The starting design is a 126-residue nanobody directed at a DUF302 domain-containing protein from Pseudomonadota.

Target sequence: MQRFLTILTAFLFLSGAAQALEPREGWVIHDTDKGFDALVEAVREAVKTAPIAIVTQASASDGARGQGITIPGNRIFGLYRNDYARRMLAASVAAGIEAPIRLYVTEDSDGTATLSYKTPTAVFTPYFDEGGDDLRALASELDDVFKTVAETAIAE

Starting nanobody: QVQLQESGGGLVQAGGSLTLSCAVSGLTFSTRRMGWFRQAPGKEREFVAAIKRSGEYTYYTDSVKGRFTISRDNAKNTVFLQMNSLKPEDTAVYYCAATGIISSNDPSSARGYDYWGQGTQVTVSS

Every structure and binding effect here is a computational prediction, not a measurement. Residues are numbered sequentially along each chain, without an antibody numbering scheme.

The nanobody sits across several target strands and their acidic neighbouring loops. In CDR1, Arg33 forms a salt bridge with target Asp31. In CDR2, Lys52 pairs with target Asp110, while Ser54 and Tyr59 hydrogen-bond to target Asp33 and Asp110, respectively. CDR3 lies along the target's Ala20 to Pro23 loop and reaches the backbone of its Ile29. Each variant is made from, and compared with, the best design so far, called the baseline.

## Variant 1: R53F+E56V+I102S+R111K

The binder is changed by R53F+E56V+I102S+R111K, and the predicted result is stronger binding. Where Ile102 rested against target Pro23, Ser102 hydrogen-bonds to the target backbone at Trp27 and Ile29 and touches Val28. Phe53 trades arginine's bond to the target's Asp31 backbone for packing against Thr32 and Asp33, and its own backbone bonds to Asp33. Position 56 still only grazes target Asp33, and position 111 stays against target Pro23.

A small polar residue plausibly suits the exposed strand backbone, but no single substitution can take the credit. All four enter the baseline.

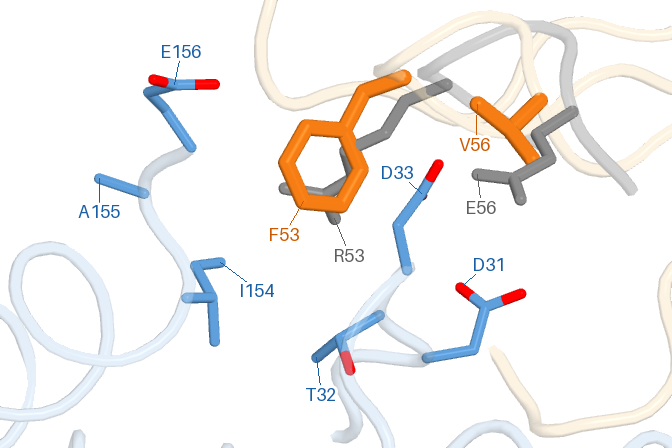
R53F and E56V near target Asp31, Thr32, Asp33 and Ile154, with old side chains in gray, new ones in orange and target residues in blue. Each close-up shows one of several predicted models, with close polar atoms joined by dashes; the text goes by what most predictions agree on, which may be fewer bonds.

## Variant 2: S102W+N105E

Should the binder carry S102W+N105E, its affinity is predicted to fall sharply. In the baseline, Ser102 bonds to the target strand, and Asn105 bonds to target Asp108 and the Leu21 backbone. The variant cannot be placed reliably, so its contacts are unknown. Tryptophan may crowd the strand, and glutamate may be repelled by target Asp108. Neither is kept.

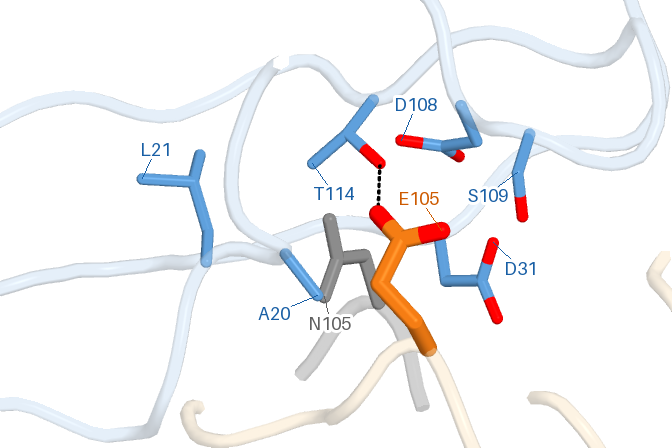
N105E among target Ala20, Leu21, Asp108 and Thr114.

## Variant 3: S102I+K111R

The S102I+K111R variant's affinity is estimated to be far below the baseline's. Both substitutions restore starting residues, removing the Ser102 hydroxyl and changing the side chain against target Pro23, and no dependable complex emerges. This suggests that Ser102, Lys111 or both matter once Phe53 and Val56 are present. The baseline stands.

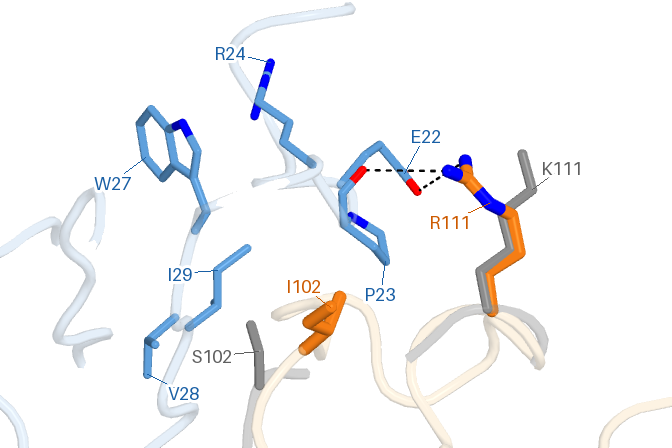
S102I and K111R beside target Pro23, Trp27, Val28 and Ile29.

## Variant 4: Y57R

Predicted binding with Y57R worsens. Tyr57 lies against target Asp33 and Thr112. Arginine keeps the Thr112 contact and bonds to the target's Asp110 backbone, but it leaves Asp33, and binder Lys52 stops packing against target Asp31. The ring's packing appears to be worth more here than another positive charge, even on an acidic surface. Tyr57 stays.

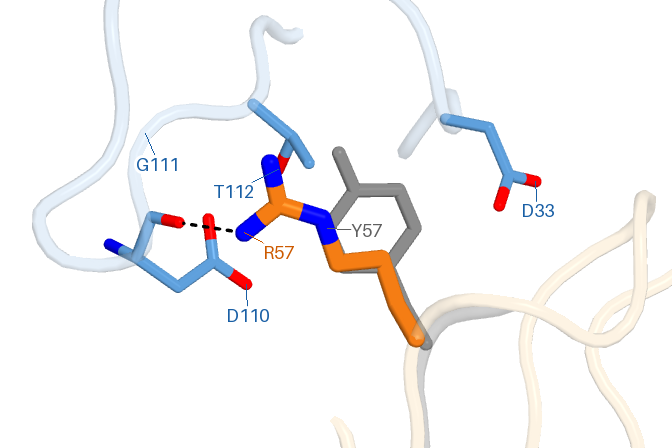
Y57R with target Asp33, Asp110 and Thr112.

## Variant 5: K52R+S104D+N105R+D106V

Changing the binder by K52R+S104D+N105R+D106V severely impairs modelled binding. Two well-connected residues go at once: Lys52, which bridges target Asp31 and Asp110, and Asn105, which links target Leu21 and Asp108. Valine removes a negative charge near target Glu22, but Asp104 would put another beside it. With no trustworthy structure, the damage cannot be apportioned, and all four are dropped.

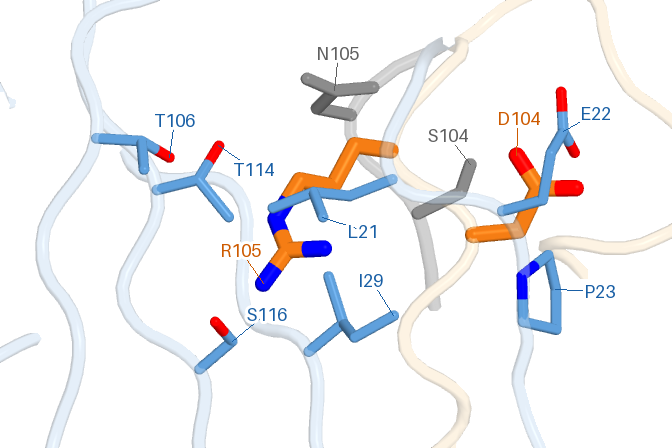
N105R and S104D, laid onto the earlier design's pose, near target Leu21, Glu22, Pro23 and Thr114.

## Variant 6: S104H

If the binder carries S104H, its affinity is expected to drop steeply. Ser104 nestles against target Glu22 and Pro23, whereas the histidine variant finds no convincing fit. A likely reading is that there is too little room for a ring beside this loop. Serine remains.

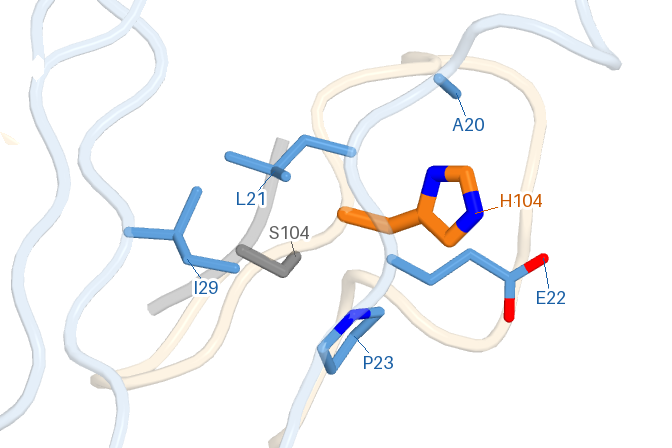
S104H beside target Leu21, Glu22 and Pro23.

## Variant 7: R33Y

The R33Y variant's estimated affinity is much lower than that of the baseline. Binder Arg33 both rests on target Asp31 and forms a salt bridge with it. Tyrosine cannot supply that charge, which may be why the variant's position on the target becomes uncertain. Arg33 is retained.

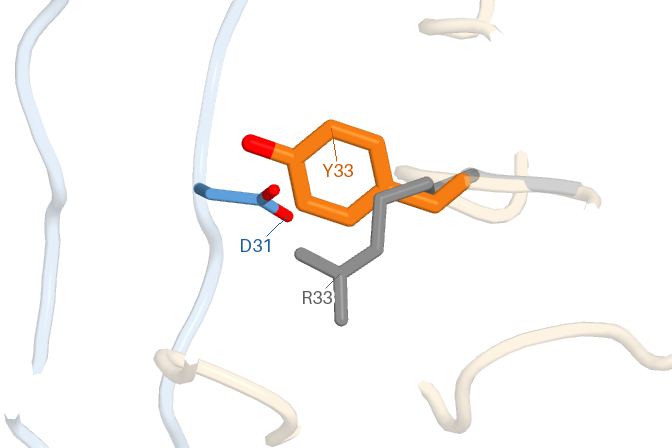
R33Y, laid onto the earlier design's pose, next to target Asp31.

## Variant 8: R33H+S103L

Computed binding with R33H+S103L worsens greatly. Histidine is shorter than arginine and mostly neutral, so it is probably a poor partner for target Asp31. Leucine also removes the hydroxyl from Ser103, which bonds to the target's Ile29 backbone. Either could contribute, and there is no reliable complex to inspect. Both are discarded.

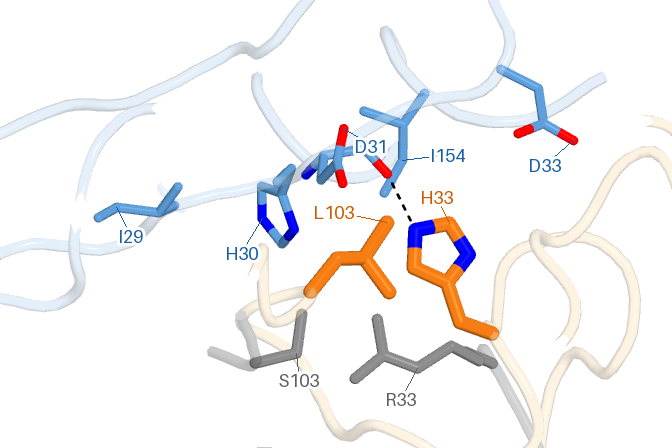
S103L and R33H with target Ile29, His30 and Asp31.

## Variant 9: S54I+K111N

The binder receives S54I+K111N, and a large predicted loss of binding follows. Ser54 grips target Asp33 through both backbone and side chain, while Lys111 leans on target Pro23. Isoleucine offers no hydroxyl to the carboxylate, and asparagine may not reach the proline, though the variant's placement is too uncertain to check either idea. The baseline is unchanged.

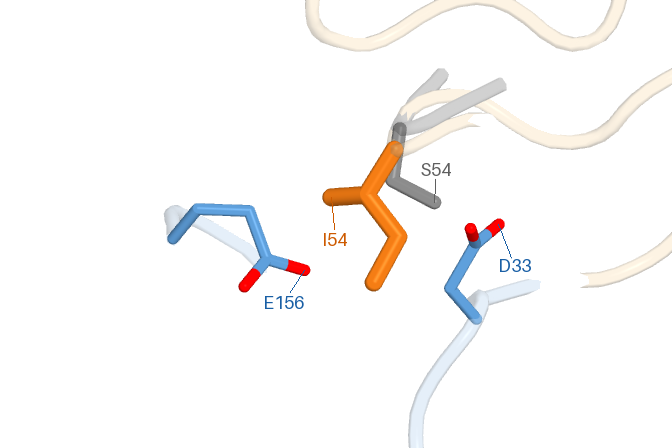
S54I near target Asp33 and Glu156.

## Variant 10: S103Y

Should the binder carry S103Y, its predicted affinity holds about steady. Tyrosine loses serine's backbone-to-backbone bond with target Ile29 but keeps another bond to that backbone, lies against target Ile29 and His30, and bonds to target Asp31. Nearby, binder Ser104 and Asn105 each gain a hydrogen bond and lose a packing contact. Position 103 seems to have room for a ring, with gains and losses roughly cancelling. The substitution is not adopted.

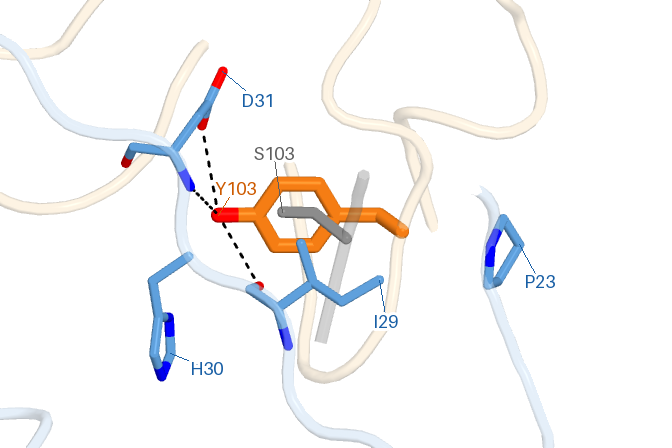
S103Y along target Ile29, His30 and Asp31.

## Variant 11: N105S

The N105S variant's affinity is estimated to be higher than the baseline's. Serine keeps both bonds to the target's Leu21 backbone and the packing against Leu21 and Thr114, while giving up target Ala20 and Asp108. Its neighbour Ser104 leaves target Pro23 and gains hydrogen bonds to Glu22 and the Leu21 backbone. The smaller side chain may let CDR3 settle more comfortably on this loop, despite touching less itself. N105S joins the baseline.

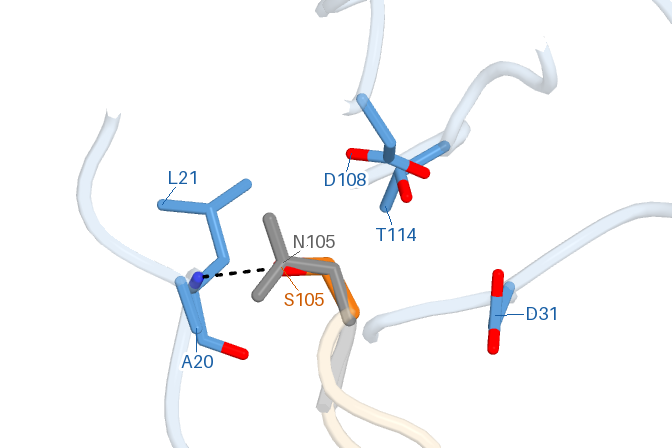
N105S among target Ala20, Leu21, Asp108 and Thr114.

## Variant 12: K52R+Y59W

Binding with K52R+Y59W is predicted to worsen drastically. Lys52 is a hub, bridging target Asp31 and Asp110 and bonding to target Thr112 and the Thr32 backbone. Tyr59 also bonds to target Asp110. No credible complex is obtained for the variant: arginine's broader tip may not fit the lysine site, or tryptophan may fail to replace the tyrosine hydroxyl. Neither is carried forward.

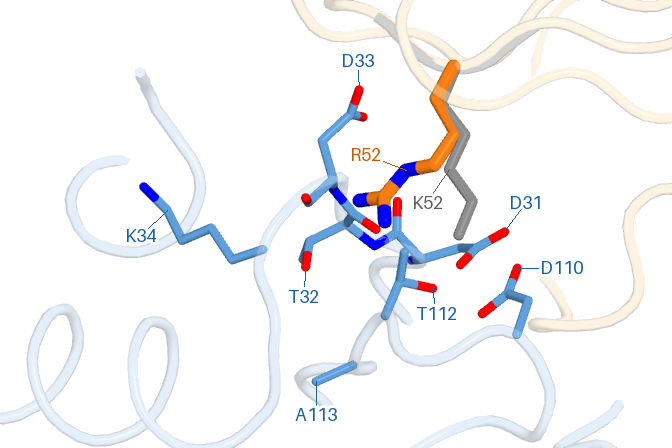
K52R, laid onto the earlier design's pose, among target Asp31, Thr32, Asp110 and Thr112.

## Variant 13: S54R

The binder is changed by S54R, with essentially no net effect on predicted binding. Arginine preserves the backbone bond to target Asp33 and replaces serine's side-chain bond with a salt bridge and packing. The cost of ordering and desolvating a long, charged side chain may offset that gain. Ser54 stays in the baseline.

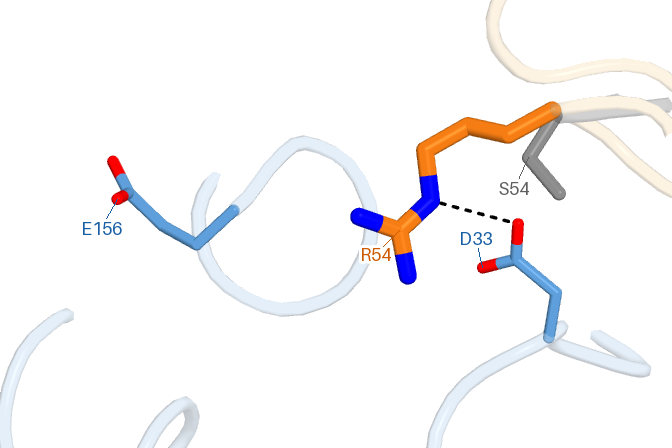
S54R near target Asp33 and Glu156.

## Variant 14: F53R+A110R

If the binder carries F53R+A110R, its affinity is expected to rise substantially. Position 53 returns to arginine, leaving target Asp33 to lie against the helix residue Ile154 of the target. Binder position 110 makes no lasting contact before or after. Elsewhere, binder Lys52 regains packing against target Asp31 and Ser103 gains a hydrogen bond to it, while Ser104 loses its bonds to target Leu21 and Glu22.

These contacts do not readily explain so large a gain. Two added positive charges may complement the acidic surface, but the substitutions are not tested separately. Both enter the baseline.

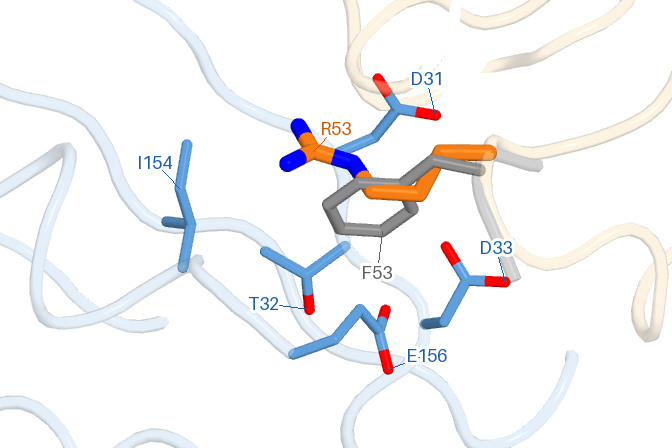
F53R with target Asp31, Asp33, Ile154 and Glu156.

## Variant 15: Y59K+S105F

The Y59K+S105F variant's estimated affinity falls far short of the baseline's. Lysine removes the ring and hydroxyl that meet target Asp110, and phenylalanine adds bulk where Ser105 fits against target Leu21 and Thr114. Crowding is plausible, though the binding mode is unresolved and either change could be responsible. Both are set aside.

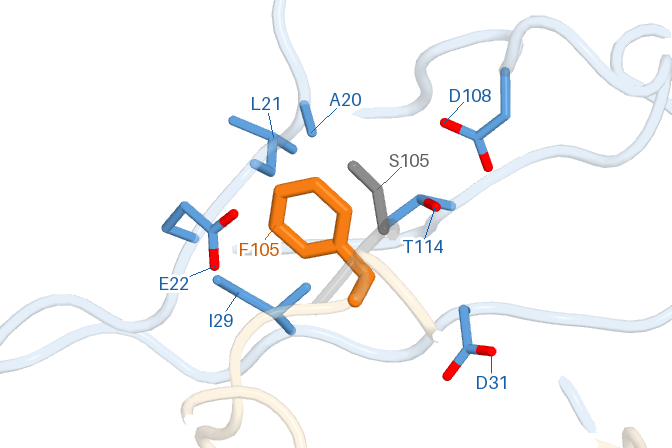
S105F, laid onto the earlier design's pose, among target Leu21, Asp108 and Thr114.

## Variant 16: Y59E+S103K+S104V+D106S

Modelled binding with Y59E+S103K+S104V+D106S deteriorates badly. Glutamate would face target Asp110 with a like charge, lysine removes the Ser103 hydroxyl near target Ile29 and Asp31, and valine adds branching where Ser104 only skims the target. Any relief from removing Asp106 near target Glu22 seems insufficient. These remain inferences, since the variant has no well-defined placement, and none of the four is kept.

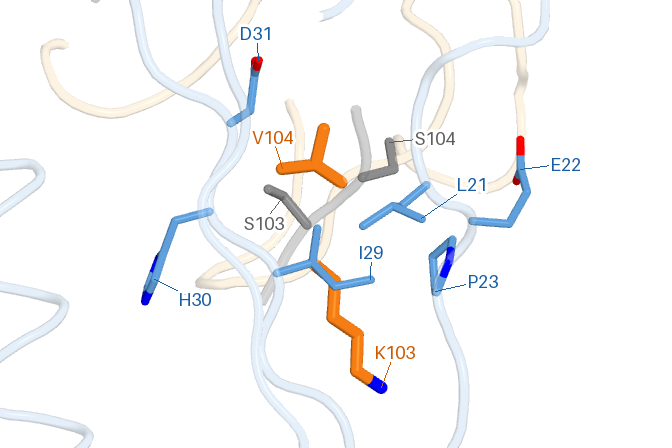
S104V and S103K near target Glu22, Pro23, Ile29 and Asp31.

## The resulting design

The best design is variant 14, predicted to bind far better than the start. Its net substitutions are E56V+I102S+N105S+A110R+R111K, and its interface is modelled with confidence.

Final nanobody: QVQLQESGGGLVQAGGSLTLSCAVSGLTFSTRRMGWFRQAPGKEREFVAAIKRSGVYTYYTDSVKGRFTISRDNAKNTVFLQMNSLKPEDTAVYYCAATGISSSSDPSSRKGYDYWGQGTQVTVSS

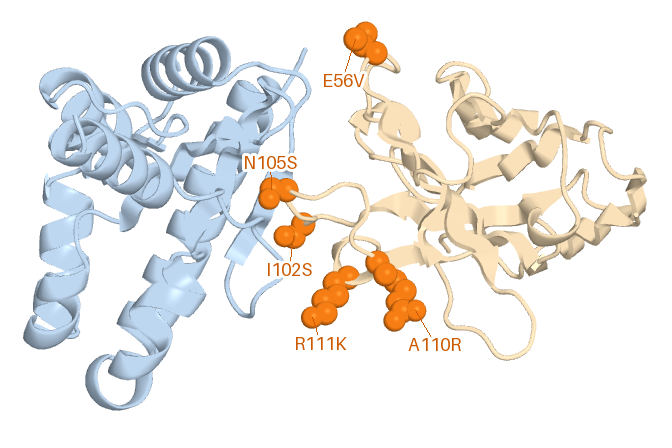
The whole final complex, with the target in pale blue, the binder in pale orange and side chains that differ from the start as orange spheres.

At the target's acidic patch of Asp31, Asp33 and Asp110, the predictions favor well-placed positive charges and hydrogen-bond donors: Arg33 and Lys52 for salt bridges, Tyr59 for its hydroxyl and ring, and serine or arginine at binder position 54. Tyr57 supplies packing that arginine does not fully replace. Arginines at binder positions 53 and 110 are favored as a pair.

Along the target backbone at Leu21 and Ile29, the predictions favor small polar CDR3 residues, with serines from 102 to 105, although 103 also accepts tyrosine. Binder Lys111 covers target Pro23. The clearest things to avoid are losing the charge of Arg33 and placing a ring at 104. Bulky side chains at 105, replacements for Lys52 and new acids facing target carboxylates also look unfavorable, though that evidence comes only from combined substitutions.